Target, a tetratricopeptide repeat protein from Clostridium: MLYKFSVTAKVLLEKTLNKSNINHLDDDIIFLLASSYEANGSKTKATENYDKYILNYNEGSYIQEAYYRAALLYKDININKGKEYANKIIINYPNSIYNNNYVKEIMKL

Starting design, an 81-residue minibinder: MSEEEKFMIKLKKLIKEYKNSDNPELIKRAIEKNVLKYLVKEIQKENPDLSEEEVHKQAAIIALELFKDFEKFVKFIEKSQ

A model of the two together, with the target as the first chain:
Amino acid sequence: MLYKFSVTAKVLLEKTLNKSNINHLDDDIIFLLASSYEANGSKTKATENYDKYILNYNEGSYIQEAYYRAALLYKDININKGKEYANKIIINYPNSIYNNNYVKEIMKL
Amino acid sequence: MSEEEKFMIKLKKLIKEYKNSDNPELIKRAIEKNVLKYLVKEIQKENPDLSEEEVHKQAAIIALELFKDFEKFVKFIEKSQ
Repeated sequence: MLYKFSVTAKVLLEKTLNKSNINHLDDDIIFLLASSYEANGSKTKATENYDKYILNYNEGSYIQEAYYRAALLYKDININKGKEYANKIIINYPNSIYNNNYVKEIMKL
Repeated sequence: MSEEEKFMIKLKKLIKEYKNSDNPELIKRAIEKNVLKYLVKEIQKENPDLSEEEVHKQAAIIALELFKDFEKFVKFIEKSQ
């Protein structure tokens, strides 16, 4: 069974590499790209791509999480930007699971 | 233990937490994070000449395909022994 997942990943890698010329950028791809950089410790590239998502897809399905993750990353990079994104959650999505103590603590910095 | 085997063990633990959690969206994001970490490592290993930017782009594209139907992805992993 672990063997099958590895085969699946290789087939998807091959299929994806053959599609390297795909012109269309899905908003979900931009979010997942930012998340990939974040997951691997590339904070600057993560925030650049969260910014792109927020700017271009402010009604996208990941918008709340994008604000949240970007706010947490910006806390140590550019606190004013971190506060801007945290405030978007508080004002525009007050009932979100992302309106939590981490977001509220950013506003106190 | 292989990197794939370690990944699958951790992923199955997270899926169990996901199904039992009062807050499944945060666990879902943890699952996605771990899958993206694994995909980056595998793409880099299999394609050592790809730039960091291209590796992450390919990881995101593959993740999109895997996560289009997250519950189907979960069931696929659960069937893995």

The site is mostly helical. Binder helices 1 and 4 meet the target's N-terminal region around F5. Helix 3 lies along target L12, L13, T16 and the stretch from D28 to N40, while helix 2 reaches from target F5 to E65 and I97. All structures and binding effects here come from computation, not experiment.

Each mutant is compared with the parent sequence, the best design up to that point. Substitutions always refer to the binder.

## Mutant 1: A60R

A60, in helix 3, sits against target L32 and L33. What happens with A60R?

Prediction: The substitution is predicted to be severely damaging, and no reliable bound structure emerges. A long, charged arginine probably cannot fit against these leucines.

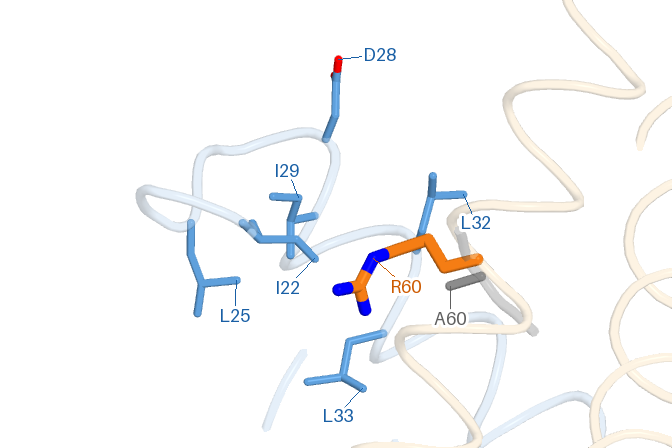
A60R near target L32 and L33, with the old side chain gray, the new one orange and target residues blue. Only one of the repeated predictions is pictured each time, with dashes for its possible hydrogen bonds; the discussion ignores those that don't recur across predictions.

## Mutant 2: H56L/Q81L

H56, in helix 3, hydrogen-bonds to target S36 and contacts S36, Y37 and N40. The terminal Q81 touches target M1. How does H56L/Q81L fare?

Prediction: The pair is predicted to be severely damaging, leaving the binder's placement uncertain. Leucine cannot make histidine's side-chain hydrogen bond, a plausible cause, though the substitutions are not separated.

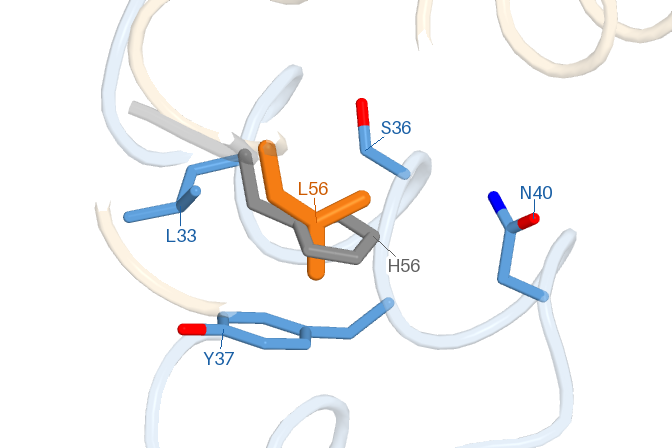
H56L with target S36, Y37 and N40.

## Mutant 3: K57R

K57, in helix 3, grazes target L33. What does K57R do?

Prediction: It is predicted to be tolerated, and the parent stays. Arginine keeps the charge and makes equally slight contact.

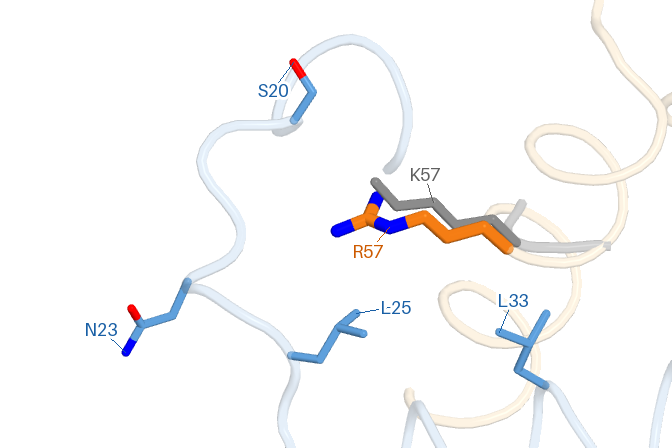
K57R with target L25 and L33.

## Mutant 4: E4A

E4, in helix 1, contacts target L2 and S6, hydrogen-bonding to the serine's side chain and backbone. What is the effect of E4A?

Prediction: The computed result is neutral, so the parent is retained. Alanine keeps only the L2 contact, suggesting that these hydrogen bonds add little.

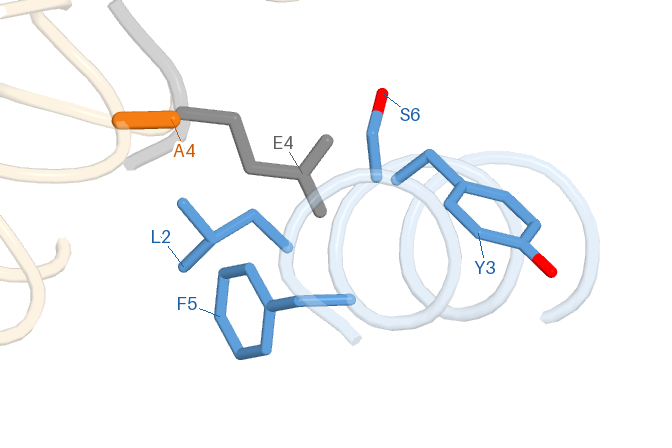
E4A with target L2 and S6.

## Mutant 5: F76E

F76, in helix 4, rests on target F5. What follows from F76E?

Prediction: This is predicted to be advantageous and becomes the parent. Glutamate only brushes target Y3, but binder L39 now meets F5, E4 hydrogen-bonds to the F5 backbone, and M8 reaches Y3. Removing the ring may let the target's N-terminal region settle better.

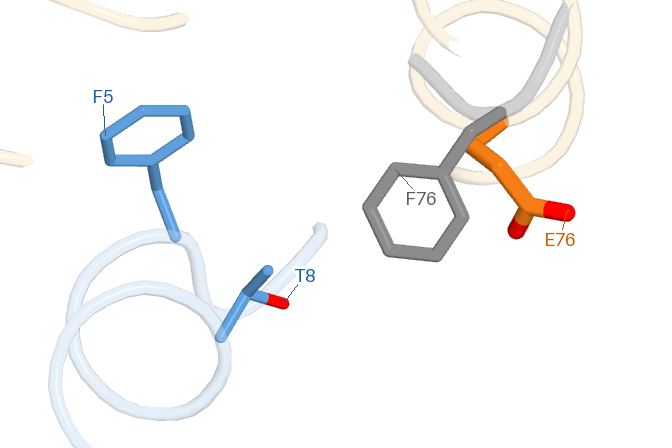
F76E with target F5 and T8.

## Mutant 6: E25I

E25, in helix 2, lies against target I97. How does E25I compare?

Prediction: Isoleucine is predicted to be advantageous and is carried forward. It keeps the I97 contact, and a nonpolar side chain probably suits that neighbor better than a carboxylate. Elsewhere, binder I62 gains target A9.

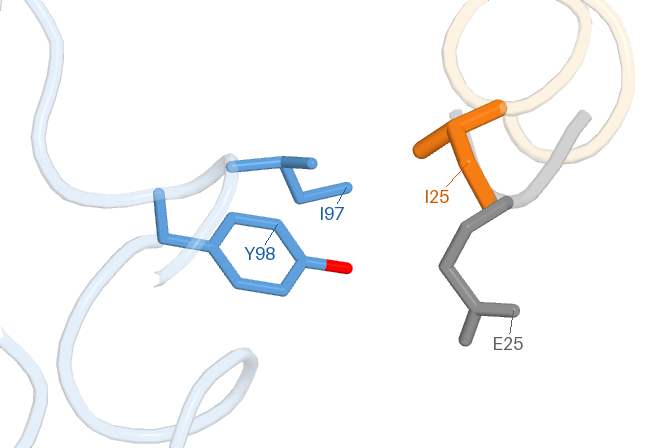
E25I with target I97 and Y98.

## Mutant 7: L26F/K33F

In helix 2, L26 has no consistent target contact and K33 touches target A39. What does L26F/K33F bring?

Prediction: The pair is predicted to be advantageous, and both join the parent. F26 reaches target Y68, I97 and Y98, while F33 covers S35, E38, A39 and R69. Binder I25 loses I97. The rings probably bury more surface, and a positive charge near target R69 is gone, but neither substitution can be credited alone.

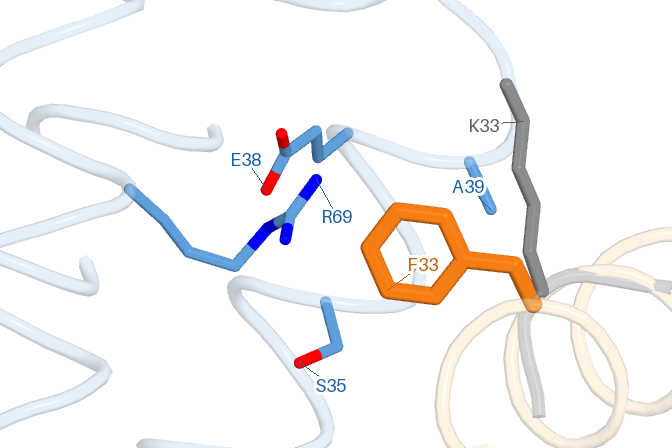
K33F with target S35, E38, A39 and R69.

## Mutant 8: L64A

L64, in helix 3, contacts target D28, I29 and L32. What comes of L64A?

Prediction: The truncation is predicted to be tolerated, and the parent stands. Alanine hardly reaches I29 and L32, but binder F67 now meets L32 and may compensate.

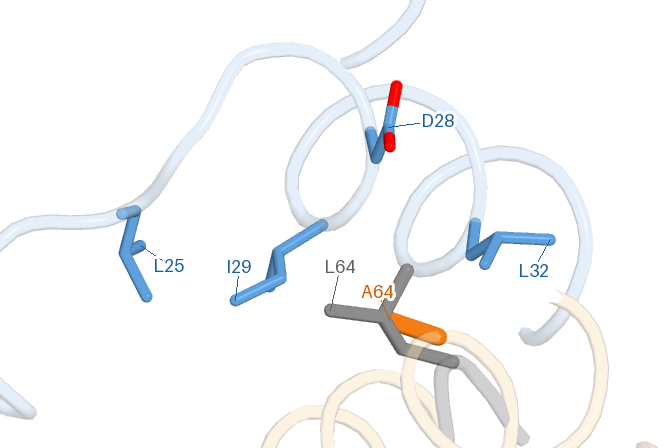
L64A with target D28, I29 and L32.

## Mutant 9: E32Q/Y38F

In helix 2, E32 makes no lasting target contact and Y38 lies against target F5. How does E32Q/Y38F perform?

Prediction: Together they are predicted to be advantageous, giving a new parent. F38 contacts target F5 and S6, while Q32 still has no steady partner. Binder I25 regains I97. Dropping the hydroxyl may improve the ring's fit, though removing the charge could also contribute.

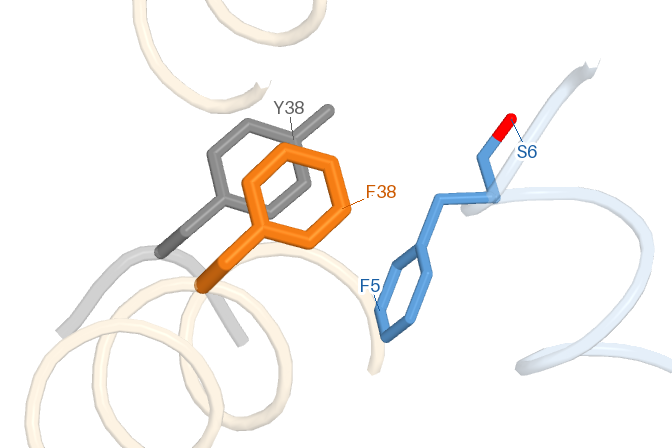
Y38F with target F5 and S6.

## Mutant 10: H56S

H56 still hydrogen-bonds to target S36 and contacts Y37 and N40. What does H56S do?

Prediction: Serine is predicted to be severely damaging. It still touches S36 and Y37, but its hydrogen bond to S36 involves the backbone, and N40 is lost. Binder F26 and R29 also lose target Y68 and F31, respectively, so histidine may help position the whole binder.

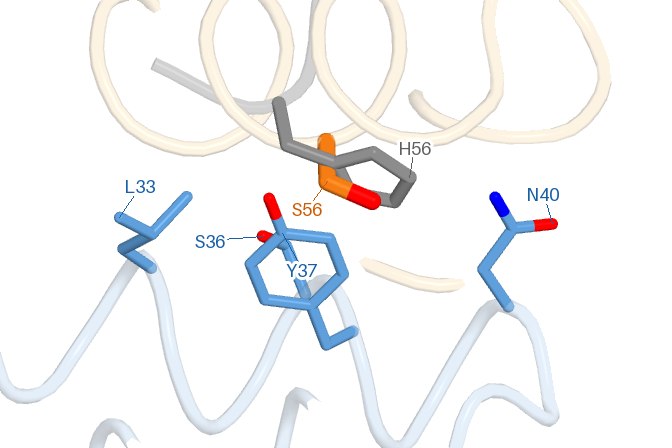
H56S with target S36, Y37 and N40.

## Mutant 11: I62L

I62, in helix 3, nestles against target L12 and L13. Does I62L matter?

Prediction: The swap is predicted to be tolerated and is not kept. Leucine holds both contacts and adds A9, so either isomer seems to suit this hydrophobic patch.

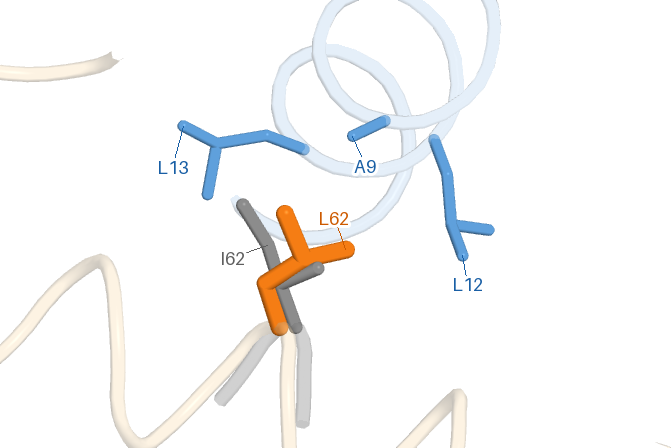
I62L with target A9, L12 and L13.

## Mutant 12: R29I

R29, in helix 2, forms a salt bridge with target E65, hydrogen-bonds to S35 and touches F31, while lying near the like-charged R69. What happens with R29I?

Prediction: This substitution is predicted to be damaging. Isoleucine touches E65 and Y98 but offers neither polar interaction. Those interactions apparently outweigh any repulsion from R69.

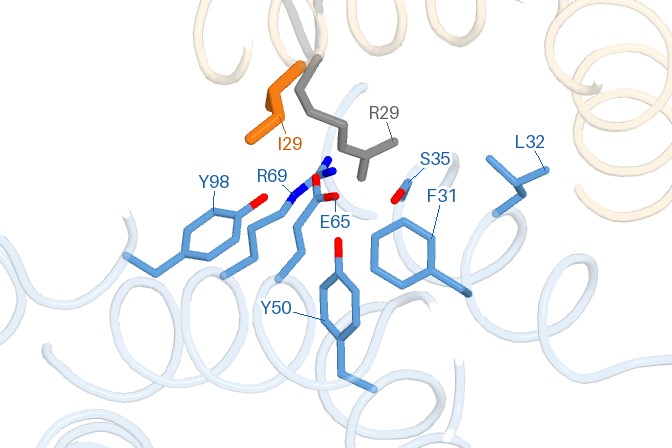
R29I with target F31, S35, E65, R69 and Y98.

## Mutant 13: H56S/L64H

H56 contacts target S36, Y37 and N40, and L64 contacts D28, I29 and L32. What is expected of H56S/L64H?

Prediction: The combination is predicted to be severely damaging. S56 again loses N40, and H64 keeps I29 and L32 but not D28. H56S alone could account for the damage, and L64H does not rescue it.

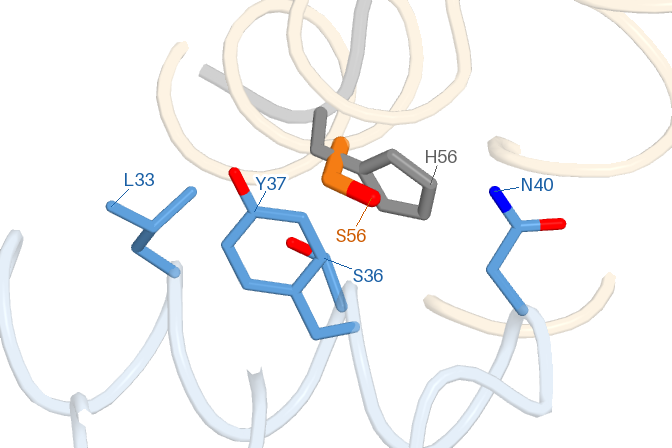
H56S with target S36, Y37 and N40.

## Mutant 14: S80F

S80, in the binder's tail, touches target Y3. What does S80F change?

Prediction: Phenylalanine is predicted to be tolerated, with the parent unchanged. It contacts Y3 and K4, but binder E4 and M8 lose contacts nearby, perhaps cancelling any gain.

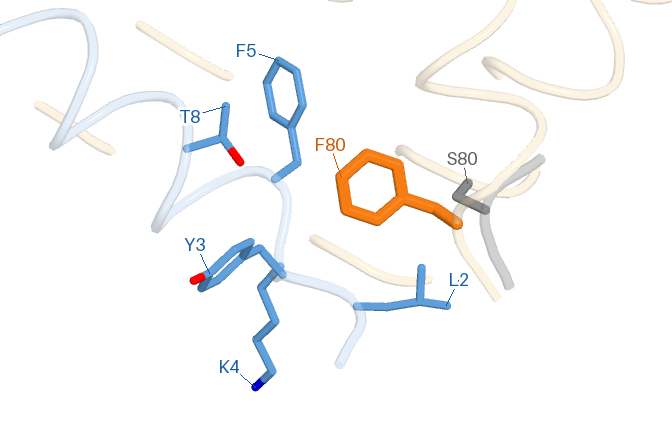
S80F with target Y3 and K4.

## Mutant 15: K37V

K37, in helix 2, only skims target A39 and N40. How does K37V fare?

Prediction: The computed effect is negligible, and the parent remains. Valine rests on A39, probably too small a contact to matter.

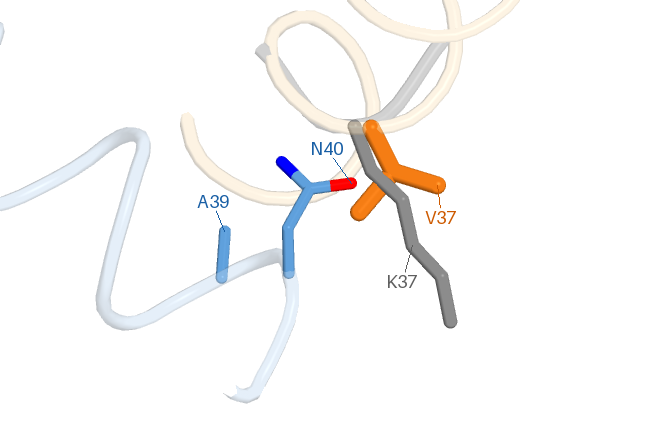
K37V with target A39 and N40.

## Mutant 16: E52M/H56Y

E52, in helix 3, forms a salt bridge with target K45, and H56 hydrogen-bonds to target S36. What results from E52M/H56Y?

Prediction: This mutant is predicted to be severely damaging. M52 has no stable partner. Y56 still contacts S36, Y37 and N40 but lacks the hydrogen bond, suggesting that packing alone is insufficient, although the lost salt bridge could share responsibility.

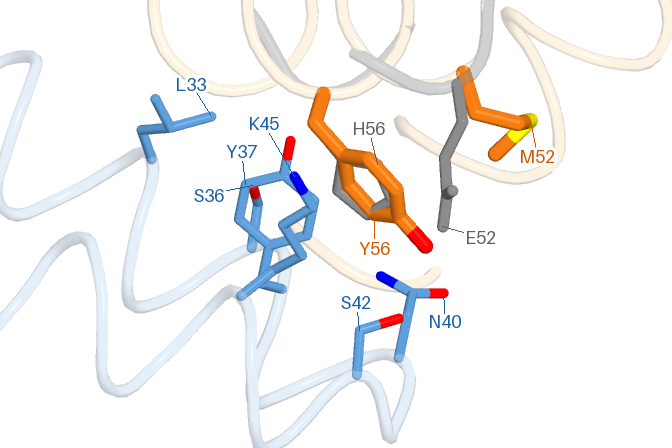
E52M/H56Y with target S36, Y37, N40 and K45.

## Mutant 17: I25L/E52D

I25 touches target I97, and E52 pairs with target K45. What about I25L/E52D?

Prediction: The pair is predicted to be tolerated and is not adopted. L25 shifts to target Y98, while the shorter D52 loses the salt bridge and just brushes Y37. That bridge thus seems dispensable, which points toward H56Y as the main problem in the previous mutant.

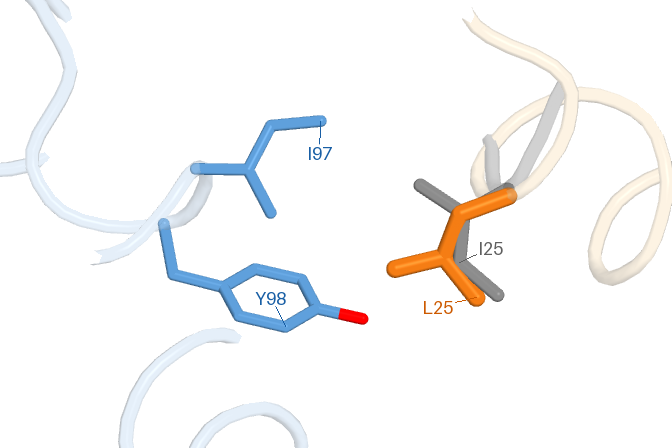
I25L with target I97 and Y98.

## Mutant 18: L66M

L66, in helix 3, contacts target F5 and L12. What is the effect of L66M?

Prediction: Methionine is predicted to be tolerated, leaving the parent in place. It keeps both contacts and adds A9, apparently serving the same hydrophobic role.

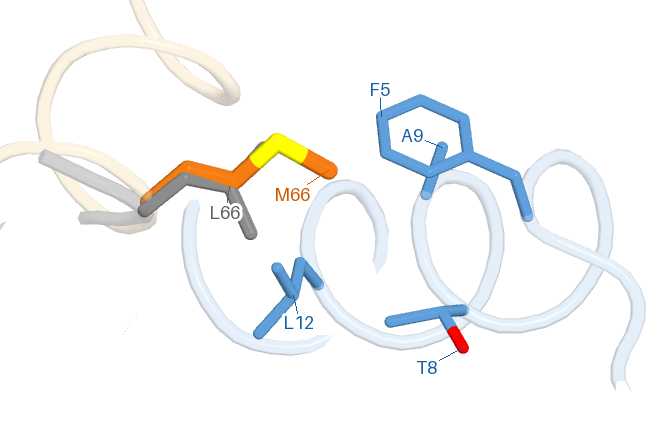
L66M with target F5, A9 and L12.

## Mutant 19: H56N/L64S

H56 hydrogen-bonds to target S36 and reaches Y37 and N40, while L64 covers D28, I29 and L32. How does H56N/L64S compare?

Prediction: These substitutions are predicted to be damaging, though less so than the other mutants at position 56. N56 keeps the hydrogen bond but loses N40, and S64 makes only faint contact. The retained bond may soften the loss, but the individual effects remain unresolved.

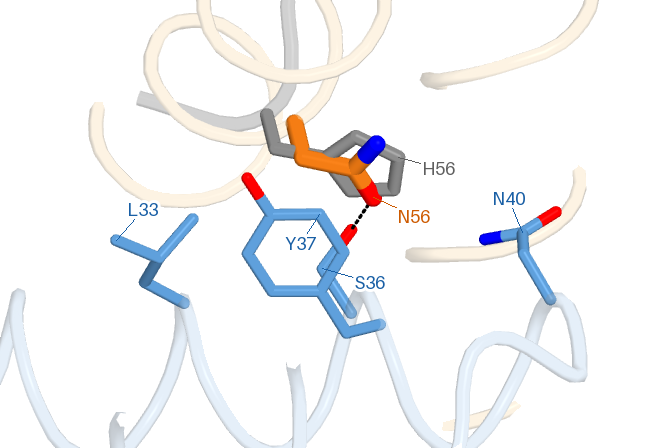
H56N with target S36, Y37 and N40.

## The final design

The best design is mutant 9, carrying E25I/L26F/E32Q/K33F/Y38F/F76E. It is predicted to bind far better than the start, and its interface is modelled with confidence.

Final sequence: MSEEEKFMIKLKKLIKEYKNSDNPIFIKRAIQFNVLKFLVKEIQKENPDLSEEEVHKQAAIIALELFKDFEKFVKEIEKSQ

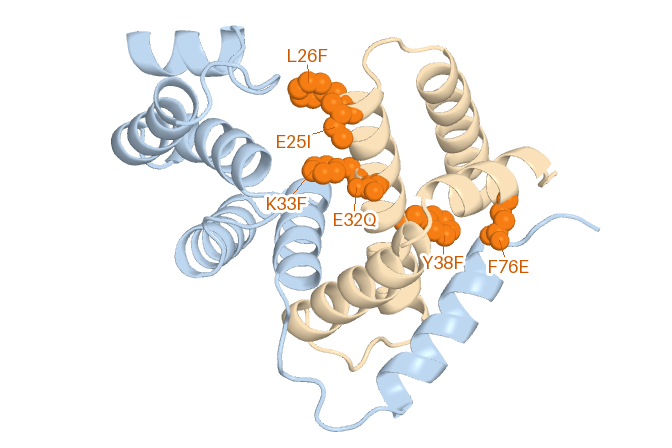
The final complex, with the target pale blue, the binder pale orange and side chains that differ from the start as orange spheres.

## What this target wants

In helix 3, the predictions favor histidine at binder position 56, which both hydrogen-bonds to target S36 and reaches N40. Every mutant that replaces it fares worse. They also favor a small residue at 60, against target L32 and L33, where arginine should be avoided. Positions 62 and 66 accept similar hydrophobic side chains against the target's L12 patch.

In helix 2, they favor arginine over isoleucine at 29, facing target E65 and S35. Around it, they favor an aliphatic residue at 25 and the phenylalanine pair at 26 and 33, covering the target's Y68, I97 and Y98 patch and the surface around A39. Near target F5, they favor phenylalanine at 38, tested only with Q32, and glutamate over phenylalanine at 76.

Binder positions 4, 37, 57, 64 and 80 tolerate the single substitutions tried. Extra contacts alone do not ensure a predicted gain, and not every hydrogen bond or salt bridge appears necessary: the polar side chains to preserve are H56 and R29.